Consider a leucine that sits between an alanine and a proline, on a strand of an ACT domain-containing protein from Myxococcia. That protein, or possibly one domain of it, is our target, and a 66-residue minibinder lies across the leucine. Everything I describe, structures and outcomes alike, is computed, and real binding may differ.

Here is the target: MKAYAILSASGPDRAGIVYDVSQFLFVHNCNLEDSRMAVLGGQFALIALFSGEAPDVARLRADLPAFEQASALRAMVFDAANPSASSRPPALPVRLEVVAMDAPGILARLSEVLKRFGVNIETLDAHLAPAPLSGTTVSSIKMKLLVPQEVQLKTVKEALSELADEINLDLVFQPVQE

And here is the starting binder: WRFYIPEYGASEEEIARQARWIVENVFPGLTPEEVEEVVRQAKELRDREGISFHEALKRVMEAVAQ

Folding the sequences together gives this model.
């Protein structure tokens, strides 16, 4: 029977990290199912869903310290559910995009509103960029949200718009099409 | 369109309730009667073609967007 697990790994970025991770999975007869990774400030981070036979996953866990030493990464493995067999609670994915003049606390204020309604943030990309006309530093925040069952999008959008008026955010809030 | 609804172990009433919630939020200009018609068509498509309710609802909603 297939077992599912998550590998989380991070450390200084270098060529060949993805190869090292993929090779670690391969030699333990495990399959990479889904993954996200990023490099920021010279640091690599990855989260990967993988599957394999239960004895193979157990061996991979036991070999994790050797992998960490050989790769110079910090890594963890923890159990995961079978994504195909798992029932997902009802939910509606929504795209939130925010542009504002850079100021402290924008993400904190946005996330407080989302938390109030139980809205989960699935992905978040945030960065600073110069505005095209003025050159003023702006904050660009893009999120994929998961709105839980029975929560009305209009209610969430109204709360976000109220915040946007208060601290001068430009925002877009729309259901995800594809 | 992307969404998640219960399919395993859920009653027909629960599936319809969640589908209604999704349809009315994706298409806020629809009347309650139009929302019910979308859900009804999705149930019919599911039963006729033997596909999941999720896939049936997705197809009907795509037709509404046309």
């Amino acid at each position: 029977m297939k077992a599912y697990a998550i590998l989380s790994a991070s450390g200084p970025d270098r060529a060949g990290i993805v190869y090292d991770v993929s090779q670690f999975l391969f030699v333990h007869n495990c399959n990479l199912e889904d993954s996200r990774m990023a490099v920021l400030g010279g640091q690599f981070a990855l989260i990967a869903l993988f599957s394999g036979e239960a004895p193979d996953v157990a061996r991979l866990r036991a070999d994790l310290p050797a992998f960490e030493q050989a790769s110079a990464l910090r890594a963890m493995v923890f159990d995961a559910a079978n994504p195909s067999a798992s029932s997902r609670p009802p939910a509606l994915p929504v795209r939130l995009e925010v542009v504002a003049m850079d100021a402290p606390g924008i993400l904190a204020r946005l996330s407080e509103v989302l938390k109030r309604f139980g809205v989960n943030i699935e992905t978040l990309d945030a960065h600073l960029a110069p505005a095209p006309l003025s050159g003023t530093t702006v904050s660009s925040i893009k999120m994929k949200l998961l709105v839980p069952q029975e929560v009305q999008l209009k209610t969430v959008k109204e709360a976000l718009s109220e915040l946007a008026d208060e601290i001068n955010l430009d925002l877009v809030f729309q259901p995800v099409q594809e | 369109w992307r969404f998640y609804i219960p399919e395993y172990g859920a009653s027909e009433e629960e599936i319809a309730r969640q589908a209604r919630w999704i349809v009315e939020n994706v298409f806020p200009g629809l009347t309650p009667e139009e929302v019910e018609e979308v859900v009804r068509q999705a149930k019919e498509l599911r039963d006729r073609e033997g596909i999941s309710f999720h896939e049936a609802l997705k197809r009907v909603m795509e037709a509404v967007a046309q």

The binder's opening loop runs along the target, with its Arg2 and Tyr4 making backbone hydrogen bonds to the target's Val176 and Ala91. From the binder's first helix, Trp21 and Val26 rest on that leucine, Leu92, while Arg17, Gln18 and Asn25 meet the target between Gln149 and Leu153. Each step makes one replacement in the working design, meaning the best binder so far.

We begin with methionine in place of the binder's Tyr4, and this form is predicted to grip the target far less tightly. The tyrosine lies against the target's Arg88, Pro90, Ala91, Pro93 and Leu146. With methionine, the binder cannot be placed with confidence. I infer that a flexible chain is a poor substitute for a broad ring on this proline-rich surface.

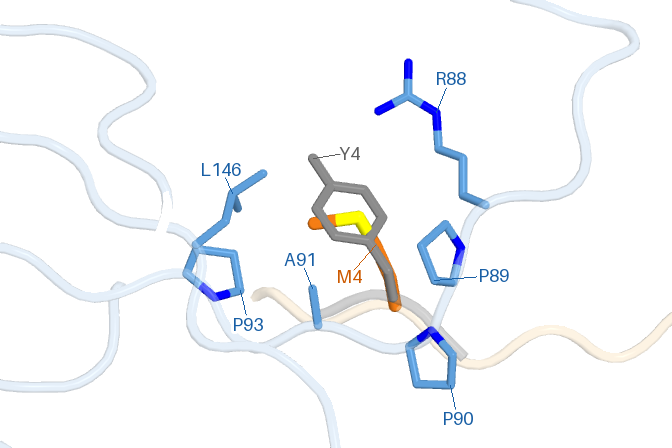
Methionine (orange) in place of the binder's Tyr4 (gray), with target residues in blue, including Arg88, Pro90, Ala91, Pro93 and Leu146. Here and below, any dashes link polar atoms that lie close in one sampled model; some don't hold up in repeat predictions, and the text doesn't count them.

Swap in valine in place of Arg17, on the first helix, and we expect a much weaker binder. The arginine forms a salt bridge with the target's Glu150, and the variant has no reliable pose. Valine lacks both the charge and the reach, and its branched shape suits helices poorly, so either could be responsible.

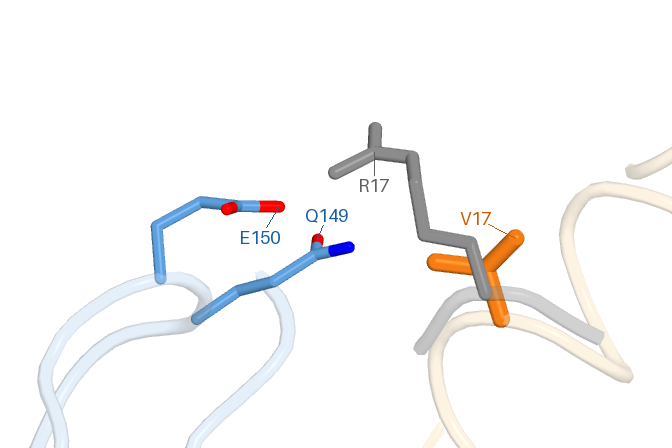
Valine in place of the binder's Arg17, with the target's Gln149 and Glu150.

For methionine in place of Glu14, on the same helix, the prediction is a large setback. The glutamate only grazes the target's Gln149, yet without it the binder's position becomes uncertain. So light a contact does not explain the result.

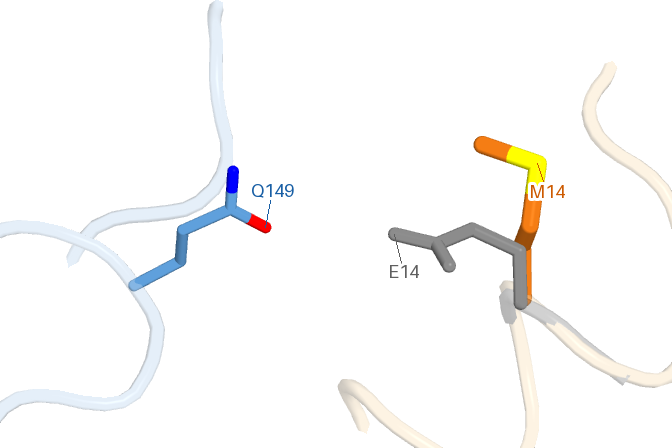
Methionine in place of the binder's Glu14, laid onto the earlier design's pose, with the target's Gln149.

With glutamine in place of Tyr4, binding is expected to fall sharply relative to the working design. Again no trustworthy pose emerges. Glutamine can form hydrogen bonds, but it offers little nonpolar surface to the target's Pro93 and Leu146, which again points toward the value of the ring.

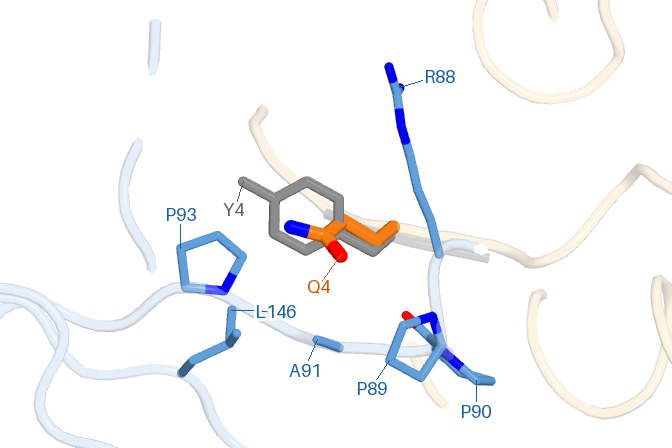
Glutamine in place of the binder's Tyr4, with the target's Arg88, Pro90, Ala91, Pro93 and Leu146.

Next comes tyrosine in place of Trp21, and its predicted effect on binding is strongly unfavorable. From the first helix, the tryptophan covers the target's Ala91, Leu92, Pro148, Gln149 and Glu150, and hydrogen bonds to the backbone of Val151. The variant finds no convincing pose. Tyrosine is aromatic too, but it is smaller and carries its donor elsewhere, so it probably cannot do both jobs.

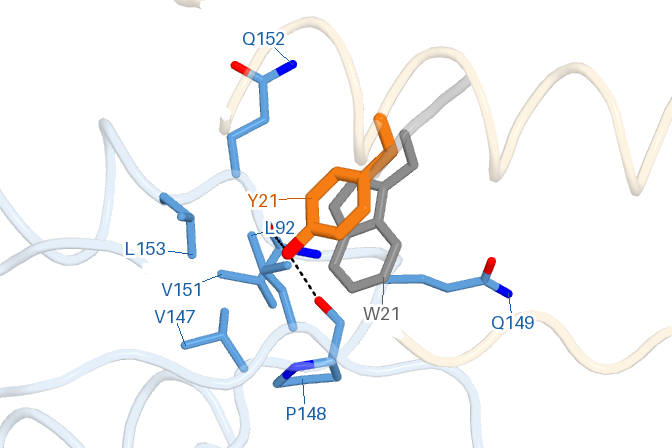
Tyrosine in place of the binder's Trp21, with target residues including Leu92, Pro148, Gln149 and Val151.

Against the working design, histidine in place of Trp21 loses heavily on predicted affinity. Histidine has a ring nitrogen that can donate a hydrogen bond, as tryptophan does, but this complex is also left uncertain. It seems the pocket between the target's Leu92 and Pro148 needs the whole double ring.

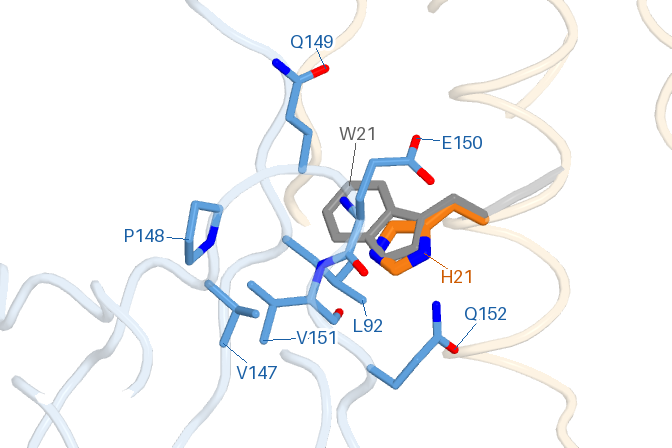
Histidine in place of the binder's Trp21, laid onto the earlier design's pose, with target residues including Leu92, Pro148 and Val151.

The form with leucine in place of Phe3, in the opening loop, is modelled as holding the target far more loosely. The phenylalanine just brushes the target's Ala91, Leu92 and Pro93, while the leucine variant has no dependable placement. Those contacts hardly account for the loss. Perhaps the ring braces the loop for its neighbours.

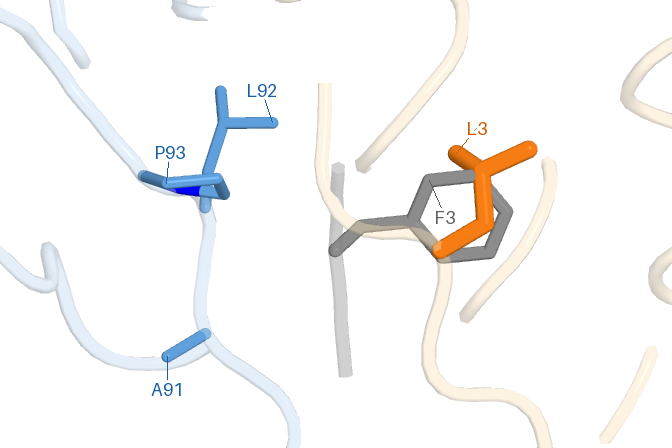
Leucine in place of the binder's Phe3, with the target's Ala91, Leu92 and Pro93.

Put tryptophan in place of Arg2, and the binder is predicted to end up much weaker. The arginine lies against the target's Pro93, Val176 and Glu178, its backbone bonded to Val176. With tryptophan we get no credible pose, possibly because a bulky, rigid ring fits badly where the two backbones meet.

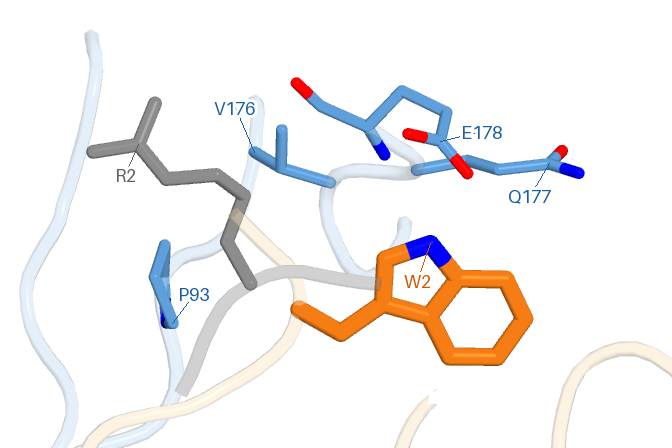
Tryptophan in place of the binder's Arg2, with the target's Pro93, Val176, Gln177 and Glu178.

For aspartate in place of Tyr8, further along that loop, the computed verdict is an improvement. Neither residue keeps a lasting contact with the target, so the contacts give no direct explanation. Nearby, the binder's Tyr4 leaves the target's Pro90 and now hydrogen bonds to Arg88, which may mean the loop has settled differently. Asp8 joins the working design.

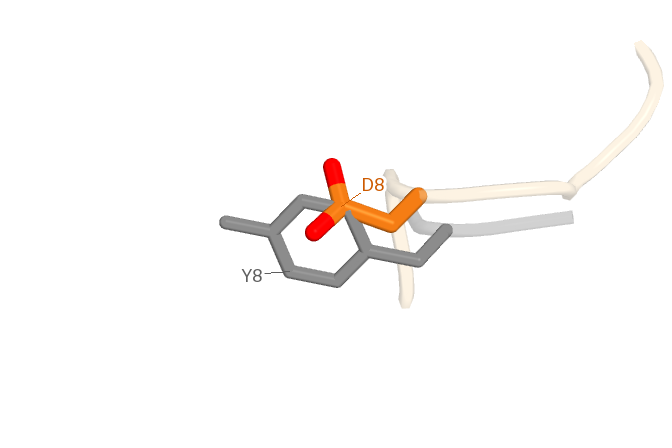
Aspartate in place of the binder's Tyr8, with no target residue near enough to draw.

Once we have valine in place of Tyr4, binding is expected to decrease. Valine keeps the backbone bond to the target's Ala91 and touches Arg88, Pro90 and Ala91. But it loses the hydrogen bond to Arg88 and no longer reaches Pro93 or Leu146. The backbone pairing apparently does only part of this position's work.

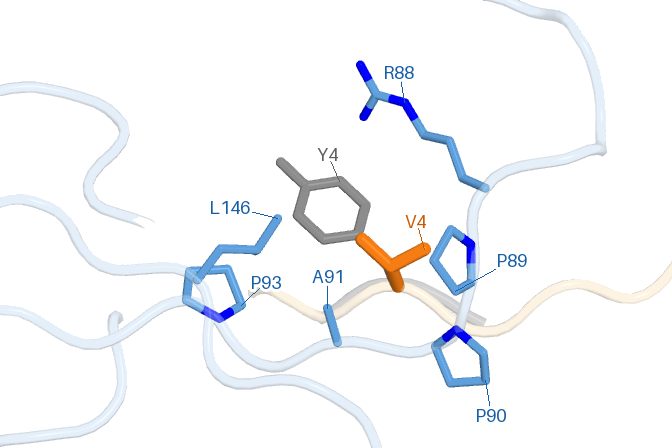
Valine in place of the binder's Tyr4, with the target's Arg88, Pro90, Ala91, Pro93 and Leu146.

Now take methionine in place of Phe3, whose modelled effect is very unfavorable for binding. The light touch on the target's Ala91, Leu92 and Pro93 gives way to an unresolved pose. With both leucine and methionine falling short, being hydrophobic seems insufficient here, and the ring's shape may be what matters.

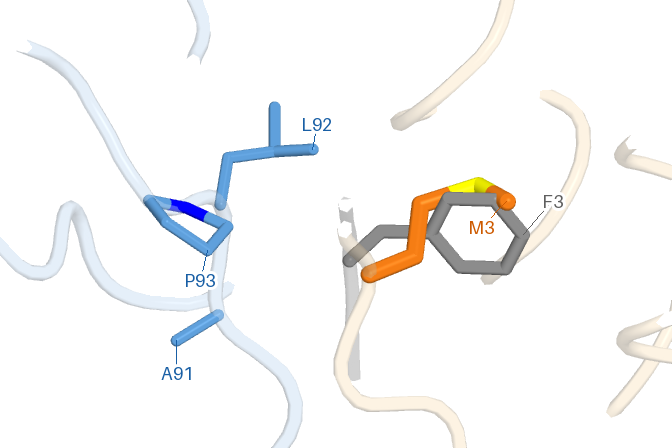
Methionine in place of the binder's Phe3, with the target's Ala91, Leu92 and Pro93.

Compared with the working design, threonine in place of Ile22 loses by a wide margin on computed affinity. In the working design, this first-helix isoleucine presses on the target's Leu92, which the smaller, more polar threonine scarcely reaches. The salt bridge from the binder's Lys58 to the target's Glu178 also goes. The likeliest reading is that Leu92 needs close nonpolar cover.

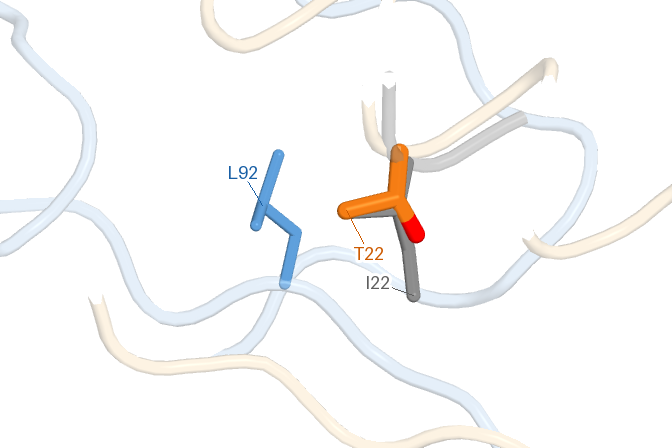
Threonine in place of the binder's Ile22, with the target's Leu92.

With leucine in place of Tyr4, the binder is predicted to grip less tightly. Leucine keeps the backbone bond and the contacts with the target's Ala91 and Leu146, but gives up Arg88 and Pro93. Of the residues tried here, tyrosine appears to be the only one able to span the patch and also hydrogen bond to Arg88.

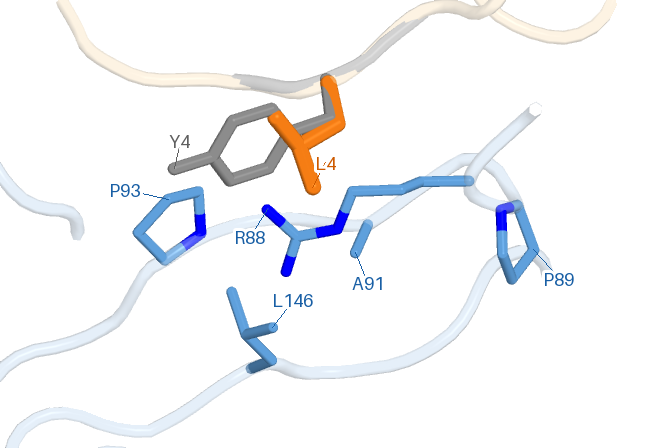
Leucine in place of the binder's Tyr4, with the target's Arg88, Ala91, Pro93 and Leu146.

Swap in glutamate in place of Arg2, and the prediction is a stronger binder. Glutamate preserves the contacts with the target's Pro93 and Val176, backbone bond included, and adds a salt bridge to Lys144. Elsewhere, the binder's Gln18 loses its hydrogen bond to the target's Gln149. Unlike tryptophan, glutamate is slender, and unlike arginine, it complements the lysine, which plausibly explains the gain. We carry Glu2 forward alongside Asp8.

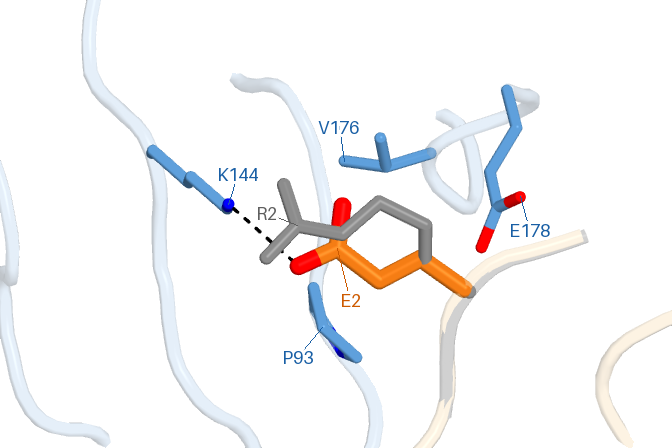
Glutamate in place of the binder's Arg2, with the target's Pro93, Lys144, Val176 and Glu178.

Arginine in place of Pro6, in the opening loop, comes out as a predicted improvement. Both residues rest against the target's Pro90, so the contacts leave the gain unexplained. Removing a proline frees the backbone, and that may help the loop to settle. Arg6 enters the working design too.

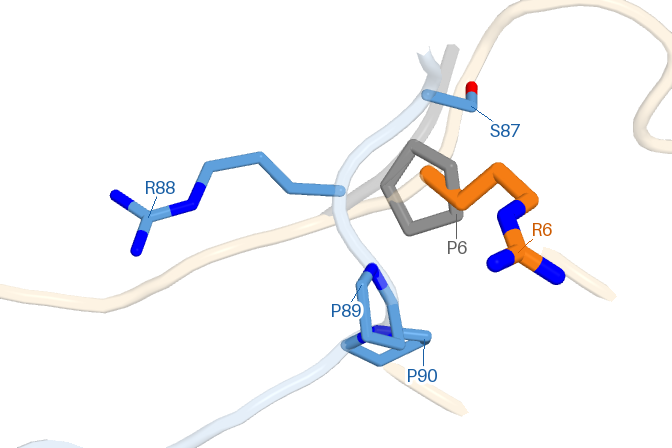
Arginine in place of the binder's Pro6, with the target's Ser87, Arg88, Pro89 and Pro90.

With lysine in place of Arg17, binding is expected to stay about level. Lysine keeps the salt bridge to the target's Glu150. Set beside the valine result, this suggests that a long, positive side chain is what counts. The working design keeps its arginine.

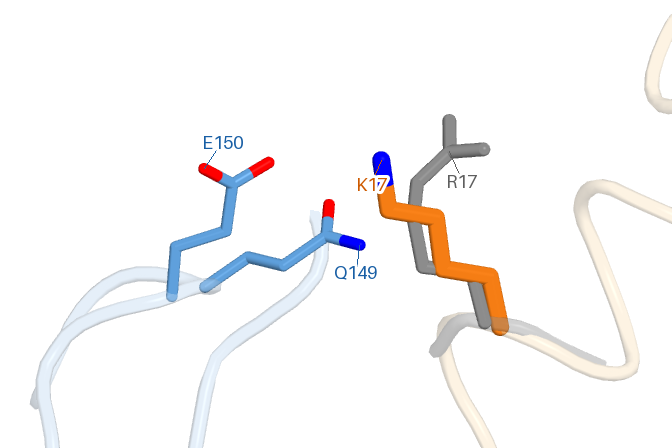
Lysine in place of the binder's Arg17, with the target's Gln149 and Glu150.

Then there is aspartate in place of Gly29, with a roughly neutral predicted effect. This position lies in the loop after the first helix, and neither residue stays in touch with the target. The added charge seems to go unnoticed, and Gly29 remains.

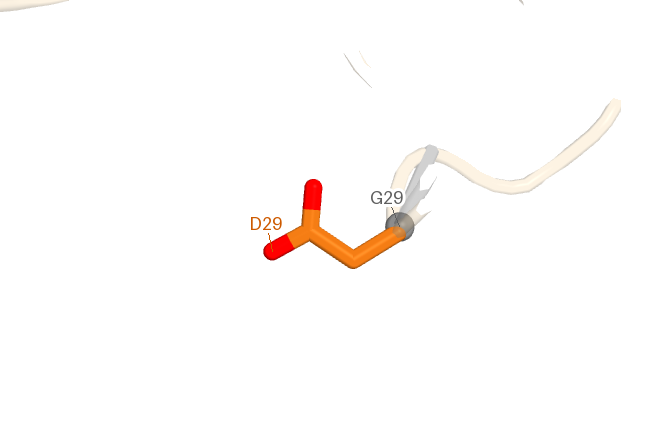
Aspartate in place of the binder's Gly29, with no target residue near enough to draw.

Against the working design, glutamine in place of Lys58, on the third helix, more or less ties on predicted affinity. The salt bridge to the target's Glu178 disappears, while the binder's Arg6 picks up a hydrogen bond to the target's Ser87. Either the bridge contributes little or the new bond compensates. We keep Lys58.

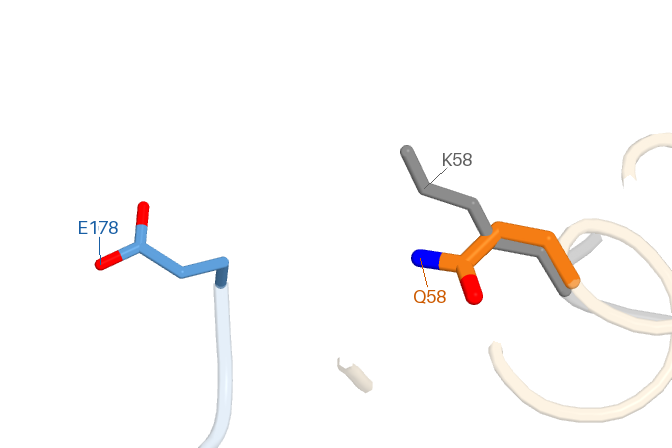
Glutamine in place of the binder's Lys58, with the target's Glu178.

The best design overall therefore carries Glu2, Arg6 and Asp8, all in the opening loop. Its interface is modelled with confidence, and it is predicted to bind far better than the starting binder.

Here is its sequence: WEFYIREDGASEEEIARQARWIVENVFPGLTPEEVEEVVRQAKELRDREGISFHEALKRVMEAVAQ

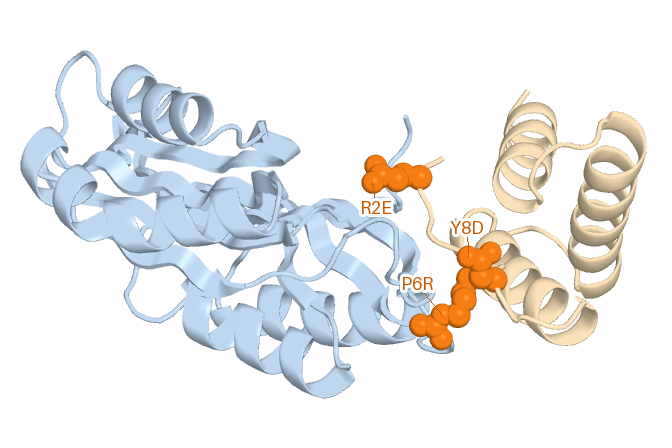
The whole final complex, with the target in pale blue, the binder in pale orange and the side chains that differ from the start as orange spheres.

So what does this target want? The predictions favor a loop that pairs its backbone with the target's Ala91 and Val176. On that loop, they favor tyrosine at binder position 4, spanning the target's Arg88, Pro93 and Leu146, and glutamate at position 2, facing the target's Lys144. On the binder's first helix, they favor tryptophan at 21, reaching the backbone of the target's Val151, isoleucine at 22 against the target's Leu92, and arginine or lysine at 17 for the target's Glu150. The binder's Trp1, Asn25 and Val26 also sit in the interface, but are untested.

For less evident reasons, the predictions also favor the binder's Phe3, Arg6, Asp8 and Glu14, while its positions 29 and 58 tolerate the replacements tried. They argue against smaller or non-aromatic substitutes for the rings at 3, 4 and 21, a bulky ring at 2, a short uncharged residue at 17, and a small polar one at 22, where the binder meets the leucine we began with.